Mutational analysis of a minibinder designed against an S-protein homolog

The target is an S-protein homolog from Acereae, and the sequence used may represent only one of its domains.

Target sequence: MDLGLTFKSFLVILVMTSICKATMGFHFSGKTTIVIENSFHSNANYLYLHCSSKDNNIGEHWLAAGQTIMWSFRENAFSTTLYHCYAQWGNKIKRFNAYEFHGTTKSCCPDQGRVTWYLGDSGLRAVQTVPKNNSPAIELINLNWDDHRLSTTLRPKHKSHNKNVDELPQAPV

Starting binder sequence: SEAERLREQIEELFERLEERYDRRVEENRRRGENRPVIVSFTPDEQARLRELRRRLAEAEAAA

Folding the sequences together gives this model.
Amino acid sequence: MDLGLTFKSFLVILVMTSICKATMGFHFSGKTTIVIENSFHSNANYLYLHCSSKDNNIGEHWLAAGQTIMWSFRENAFSTTLYHCYAQWGNKIKRFNAYEFHGTTKSCCPDQGRVTWYLGDSGLRAVQTVPKNNSPAIELINLNWDDHRLSTTLRPKHKSHNKNVDELPQAPV
Amino acid sequence: SEAERLREQIEELFERLEERYDRRVEENRRRGENRPVIVSFTPDEQARLRELRRRLAEAEAAA
């Protein structure tokens, strides 16, 4: 028998919370994974990256081409989790939300949810990787880089912003 | 299909990365450290990922 909308909503919520408690012990919202990759084709610059949420500061990172950072957290169904990032590669800059509660992967099941950001020549692209049942990655958002040159002209220093070279160790040439 | 097979192999690399993350978190916990954990692909994994992506692009263009 069709359970009507209100019954169906009740049943879905009850089943989802029970299954999550039973299968994962304490984890109601499951685990969410964020991956950010330097997808530039050149090593002319490191990709500077700093991400944080209200409760978790991922820290500053400098990625060579092809390198990634990855971290995980638990998404609480009642809390608003937001990871905000600042990225810079040479004159390309962007402030973006790497994860937002209302627009991100929703994992209701034991499969891991993963959002991967590709930061490269064509922009910043986020995809969701679904479980390995022959599903292609789903594009979530595609952003364009901004140009930071205009924001640094106020202090006419010799681009000291680009001279902060205490980042990742440079590979020997 | 070839594209589906290549996507599965790429997924396996990411699963390996996630397993490495989990091991690092556990190691930090056992040592009493509270530093943020970050993992990256090894150079060999990066090279393999590049090649898989190249093949996937070719497979998708041929479709």

All structures and binding outcomes described here are computed, and none has been measured.

The first round applies Glu8Asp/Ile38Val/Arg53Val to the starting design, which serves as the initial template, and the variant scores level with it. In the binder's first helix, Asp8 forms a new hydrogen bond to target Asn134. In the loop between the helices, Val38 still touches target His61 but loses Ile69. In the second helix, Val53 gives up the arginine's salt bridge to target Glu37 and its hydrogen bond to Tyr118. Gains and losses may cancel, and the template is unchanged.

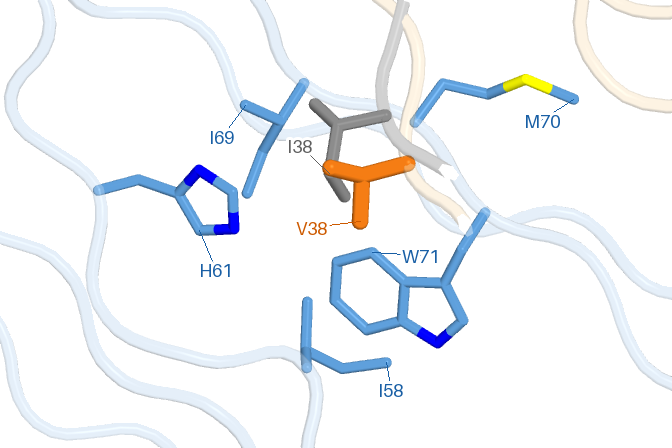
Ile38Val near target His61 and Ile69, with the old side chain in gray, the new one in orange and target residues in blue. Only one of the repeated predictions is pictured each time, with dashes for its possible hydrogen bonds; only those that persist from model to model count as bonds in the text.

Glu4Asp/Ser40Arg/Phe41Gln, in the second round, is predicted to bind far worse. Binder Glu4 only grazes target Asn134, but the two loop residues both engage target Thr68, Ser40 by a hydrogen bond to its backbone and Phe41 through close contact. The variant cannot be placed reliably on the target. Disruption of the loop is a plausible cause, although no single mutation can be blamed.

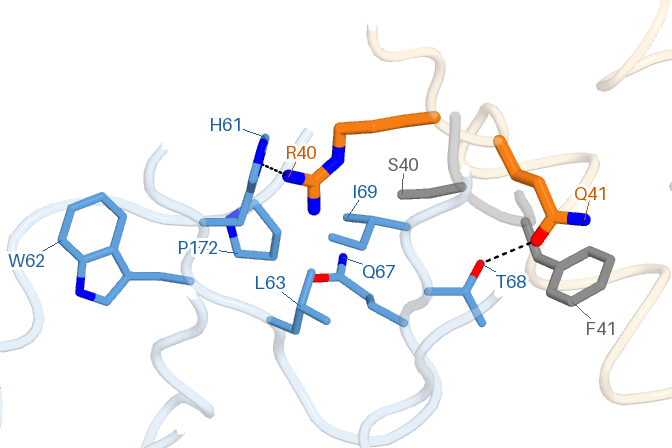
Ser40Arg and Phe41Gln, with target residues including Gln67, Thr68 and Ile69.

The third round tests Ile38Val alone, which comes out far ahead in the prediction and becomes the template. Valine lies against target His61 and Ile69 just as isoleucine does, so the contacts do not explain the gain. Being shorter by one carbon, it may let the loop settle more comfortably against the target strands. The result also suggests that Glu8Asp, Arg53Val or the two together masked this benefit in the first round.

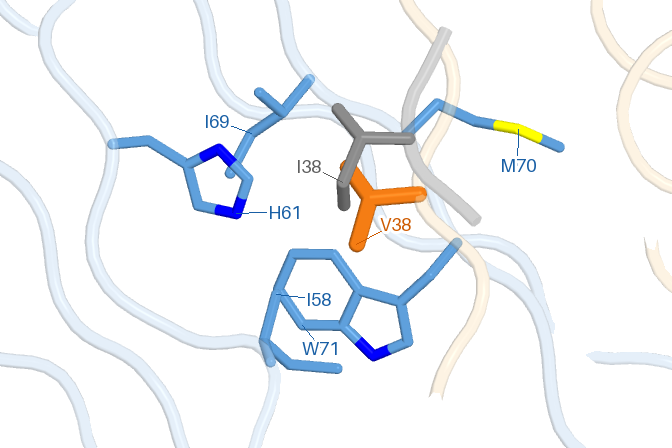
Ile38Val beside target Ile58, His61 and Ile69.

In the fourth round, Arg53Lys scores about the same as the template and is not retained. Lysine preserves the salt bridge to target Glu37 and the hydrogen bond to Tyr118, though it no longer rests against that tyrosine. A long, positively charged side chain of either kind appears sufficient here.

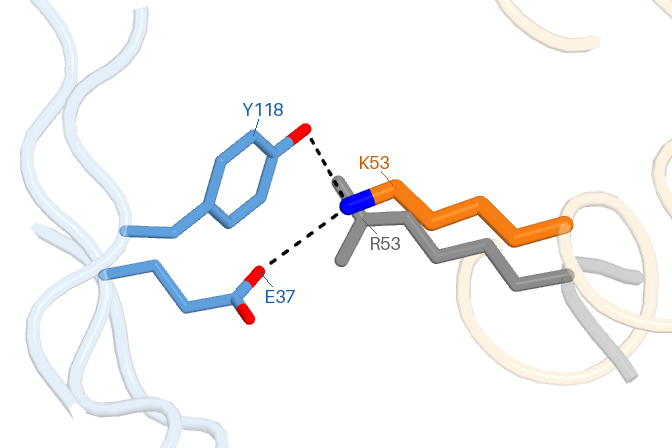
Arg53Lys with target Glu37 and Tyr118.

Phe14Met, the fifth round's mutation, is expected to hurt binding greatly. From the first helix, the phenylalanine lies against target Val35 and Arg114, whereas methionine reaches only Arg114. Further along the helix, binder Tyr21 loses its hydrogen bond to the backbone of target Ser72, and binder Asp22 its salt bridge to target Lys31. A broad, rigid ring may seat the helix in a way that a flexible chain cannot.

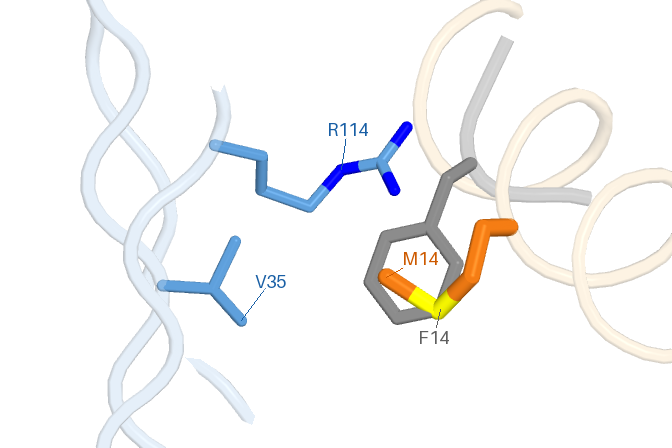
Phe14Met with target Val35 and Arg114.

The sixth round introduces Glu18Phe, and the variant scores far below the template. Binder Glu18, also in the first helix, hydrogen-bonds to target Thr33 and touches Met70, with the basic Arg114 nearby. With phenylalanine in its place, the model finds no dependable binding arrangement. The ring is bulkier, uncharged and unable to make the same hydrogen bond, any of which could be costly on this partly polar surface.

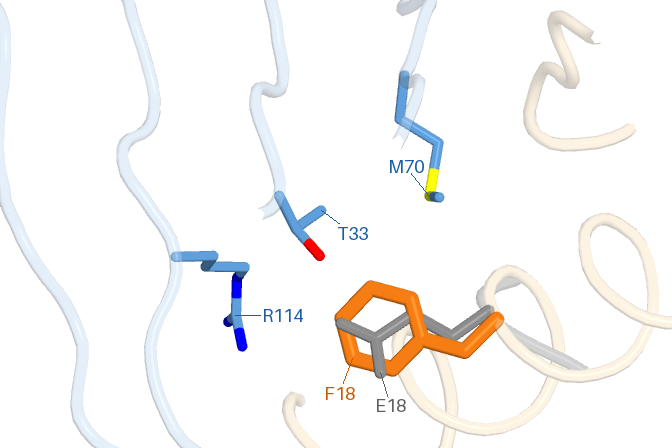
Glu18Phe with target Thr33, Met70 and Arg114.

With Gln46Leu in the seventh round, the design is predicted to bind far worse. This second-helix position meets target Gly66 and Gln67 with either side chain, and the only contact lost is a distant one between binder Tyr21 and target Met70. The contacts thus account poorly for the size of the drop. An amide may simply suit the polar groups of this strand better than a hydrocarbon does.

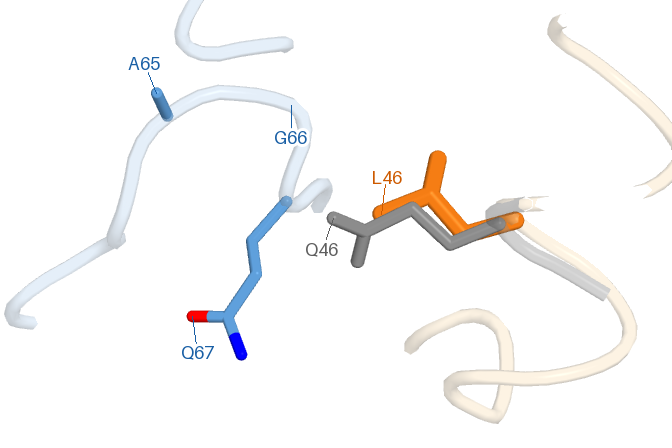
Gln46Leu with target Ala65, Gly66 and Gln67.

The eighth round combines Gln46Thr/Arg50Ile/Arg53Ser, all in the second helix, and comes out far behind in the prediction. Thr46 keeps target Gly66 but loses Gln67. Ile50, replacing an arginine with no stable partner, only brushes Gly66, and Ser53 reaches neither Glu37 nor Tyr118. The shorter side chains probably loosen this helix's hold on the target, but their separate effects are unknown.

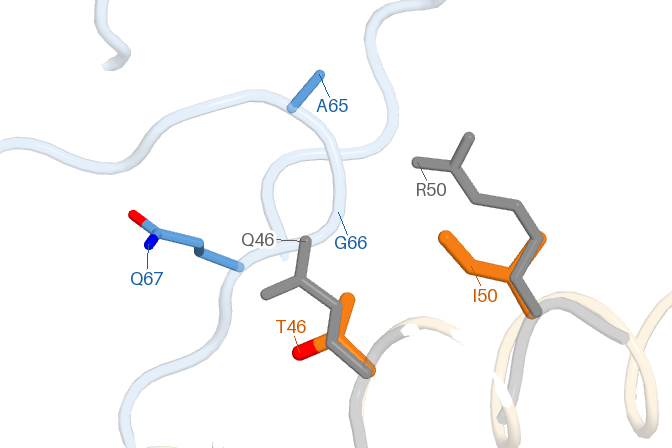
Gln46Thr and Arg50Ile with target Ala65, Gly66 and Gln67.

Phe14Leu, in the ninth round, scores far below the template. Leucine loses target Val35 and makes only glancing contact with Met70 and Arg114, while binder Arg53 loses its hydrogen bond to target Tyr118. Since methionine also fares badly, hydrophobicity alone seems insufficient at position 14, and the size or flatness of the aromatic ring probably matters.

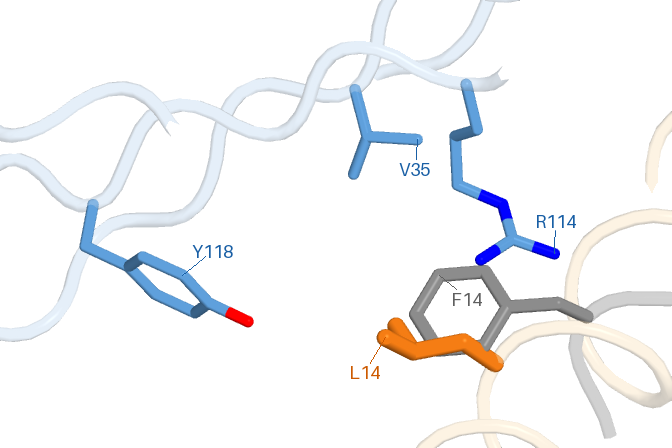
Phe14Leu with target Val35, Arg114 and Tyr118.

In the tenth round, Leu17Met/Glu18Phe/Arg53Ala is expected to hurt binding severely. It alters both Leu17 and Glu18, neighbors that touch target Met70, and removes the charge that pairs with target Glu37. The resulting complex is too uncertain for its contacts to be read. Glu18Phe alone is enough to cause such an outcome, so little can be learned about the other two mutations.

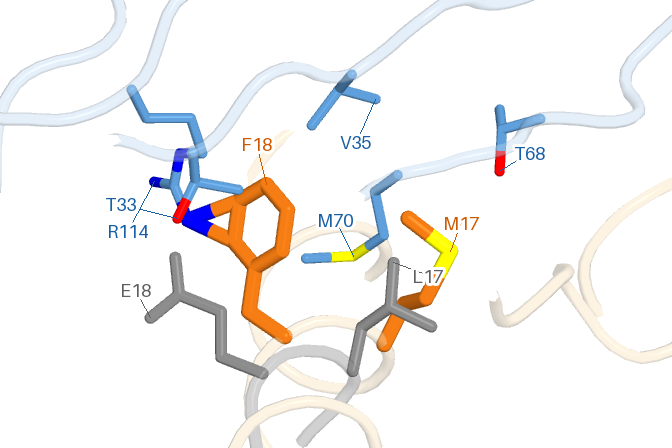
Leu17Met and Glu18Phe, with target residues including Thr33, Met70 and Arg114.

The eleventh round makes the loop mutation Pro36Gln, which is predicted to bind better and is carried forward. Proline touches target Asn57, whereas glutamine lies against Ile58, and binder Glu18 gains close contact with target Thr33. Proline restricts the backbone, so its removal may free the loop to fit the target more closely.

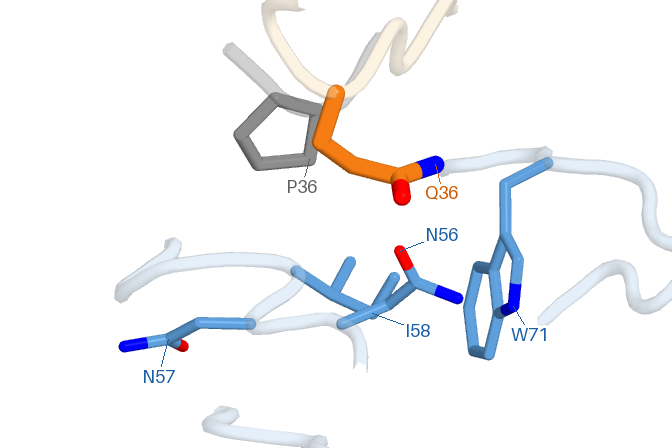
Pro36Gln, with target residues including Asn56, Asn57 and Ile58.

Gln36His, in the twelfth round, scores below this new template. Histidine keeps the contact with target Ile58 and adds one with Asn56, so lost contacts are not the explanation. Its rigid ring may be harder to accommodate beside this target loop, and glutamine stays.

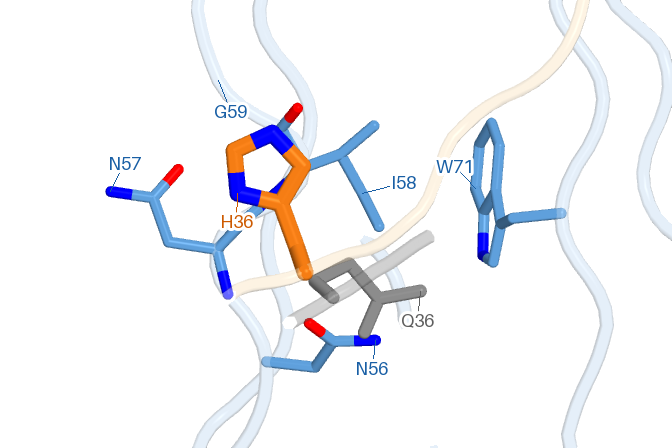
Gln36His, with target residues including Asn56 and Ile58.

The thirteenth round's Phe41Pro comes out far behind in the prediction. Proline still touches target Thr68, but the hydrogen bond from the binder's backbone to that residue disappears. Elsewhere, binder Glu18 loses its salt bridge to target Arg114 and binder Tyr21 loses target Met70, despite some new contacts along the first helix. Proline lacks both a backbone NH and an aromatic ring, and it may distort the loop enough to shift the whole binder.

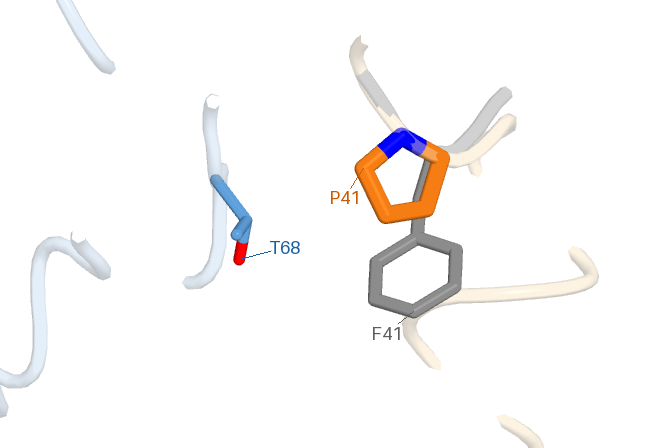
Phe41Pro with target Thr68.

In the fourteenth round, Glu8Ala/Tyr21Leu/Arg24Glu is expected to help, and all three first-helix mutations enter the template. Positions 8 and 24 have no lasting target contact before or after. Leu21 covers target Met70, Trp71 and Ser72 as tyrosine does, without the hydrogen bond to the Ser72 backbone. The helix appears to shift, as binder Glu18 gains a salt bridge to target Lys31 and a hydrogen bond to Thr33, and binder Glu11 reaches target Pro131. Meanwhile, binder Phe14 loses target Val35 and Arg114, and Phe41 its backbone hydrogen bond to target Thr68. This round alone cannot assign the credit.

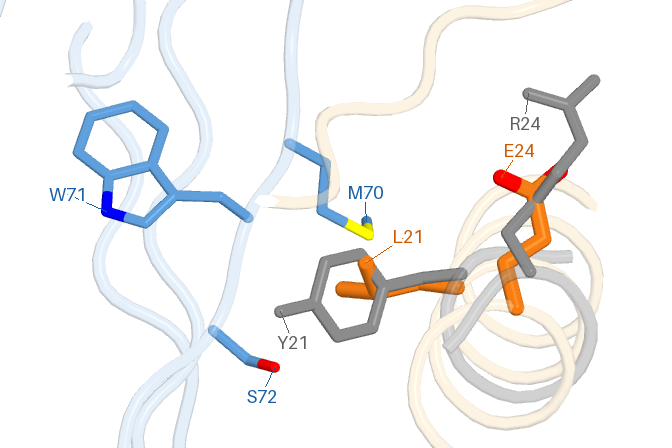
Tyr21Leu and Arg24Glu with target Met70, Trp71 and Ser72.

The fifteenth round reverses one of these mutations with Leu21Tyr, and the variant is predicted to bind worse. The hydrogen bond to target Ser72 returns, as do the contacts just lost by binder Phe14 and Phe41, yet they bring no net benefit. This comparison isolates leucine as the preferred residue, and it is kept. Its smaller, nonpolar side chain may fit the surface around target Met70 and Trp71 more easily.

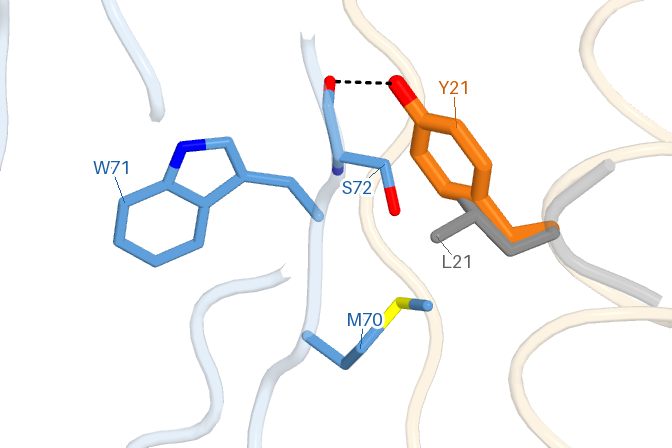
Leu21Tyr with target Met70, Trp71 and Ser72.

Ser40Ile, in the sixteenth round, makes no clear difference to the prediction and is not adopted. The loop exchanges a hydrogen bond to the backbone of target Thr68 for nonpolar contact with Ile69, and binder Gln36 gains contact with target Asn56. The serine hydroxyl therefore seems dispensable when another interaction compensates.

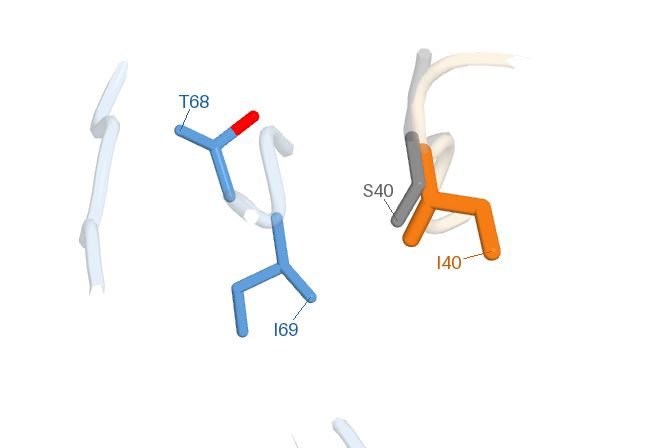
Ser40Ile with target Thr68 and Ile69.

In the seventeenth round, Gln36Val scores on a par with the template, which keeps its glutamine. Valine touches target Asn56 instead of Ile58. Because histidine keeps Ile58 and fares worse, while valine loses it at no evident cost, that contact is unlikely to decide the outcome. Avoiding the constraints of proline or a histidine ring may matter more.

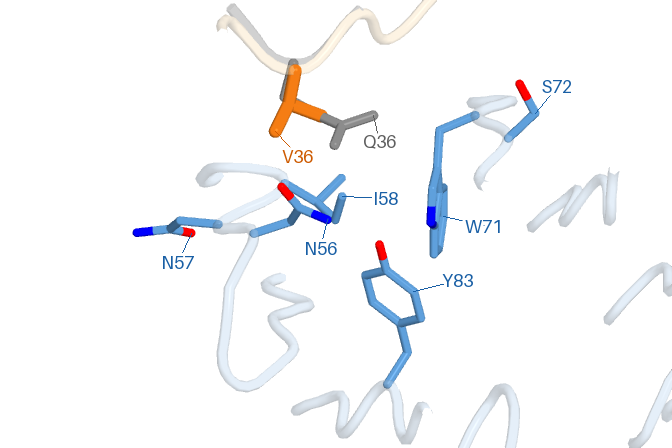
Gln36Val, with target residues including Asn56, Asn57 and Ile58.

The eighteenth round introduces Leu17Trp, which is predicted to bind far worse. Tryptophan still lies against target Met70, and binder Phe14 and Phe41 regain target Arg114 and Thr68, respectively. However, binder Glu11 loses target Pro131, Val38 loses target Ile58, and Gln46 loses a hydrogen bond to the backbone of target Gly66. Losses across both helices and the loop suggest that the large indole pushes the binder out of position.

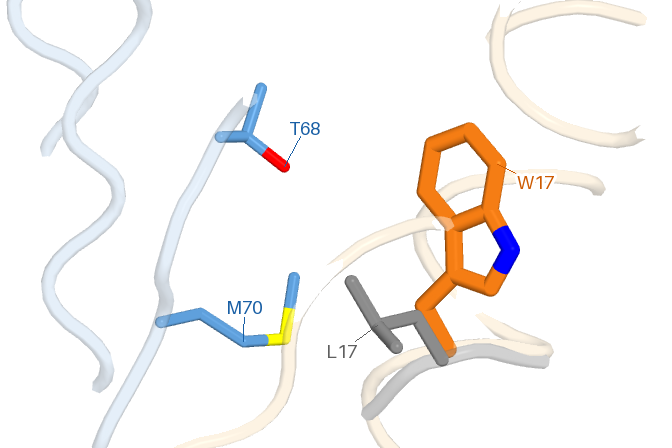
Leu17Trp with target Thr68 and Met70.

The best design is therefore the template from the fourteenth round, which carries Glu8Ala/Tyr21Leu/Arg24Glu/Pro36Gln/Ile38Val. It is predicted to bind far better than the starting design, and its interface is modelled with confidence.

Final binder sequence: SEAERLRAQIEELFERLEERLDREVEENRRRGENRQVVVSFTPDEQARLRELRRRLAEAEAAA

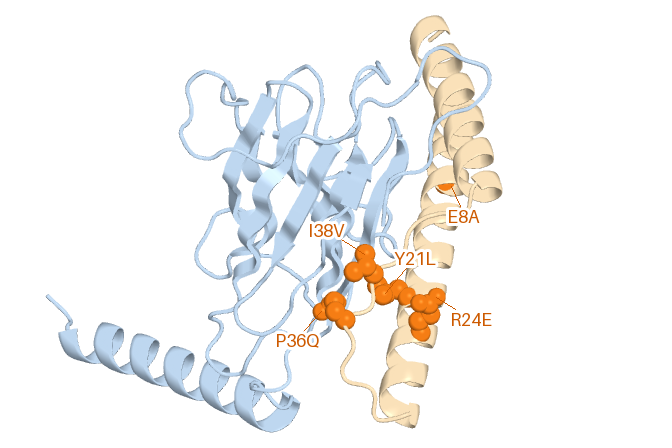
The final complex, with the target in pale blue, the binder in pale orange and side chains that differ from the start as orange spheres.

Taken together, the predictions favor a binder that surrounds target Met70 with medium-sized nonpolar side chains and anchors this patch with charged ones. In the first helix, that means leucine at positions 17 and 21, flanked by Glu11, Glu18 and Asp22, which pair with target Arg114 and Lys31. Of these acidic residues only Glu18, which also bonds to target Thr33, has been varied. Phenylalanine is favored at position 14, although that preference comes from an earlier template and the ring has no steady target contact in the final model.

In the binder's loop, the predictions favor valine at position 38, against target Ile58, His61 and Ile69, next to Val39, whose backbone hydrogen-bonds to that of target Met70. Position 36 accepts glutamine or valine, and position 40 serine or isoleucine. The second helix is best served by glutamine at position 46, facing target Gly66 and Gln67, and by arginine or lysine at position 53, opposite target Glu37. The predictions argue against bulky aromatic residues at positions 17, 18 and 21, methionine or leucine at 14, proline at 36 or 41, histidine at 36 and leucine at 46.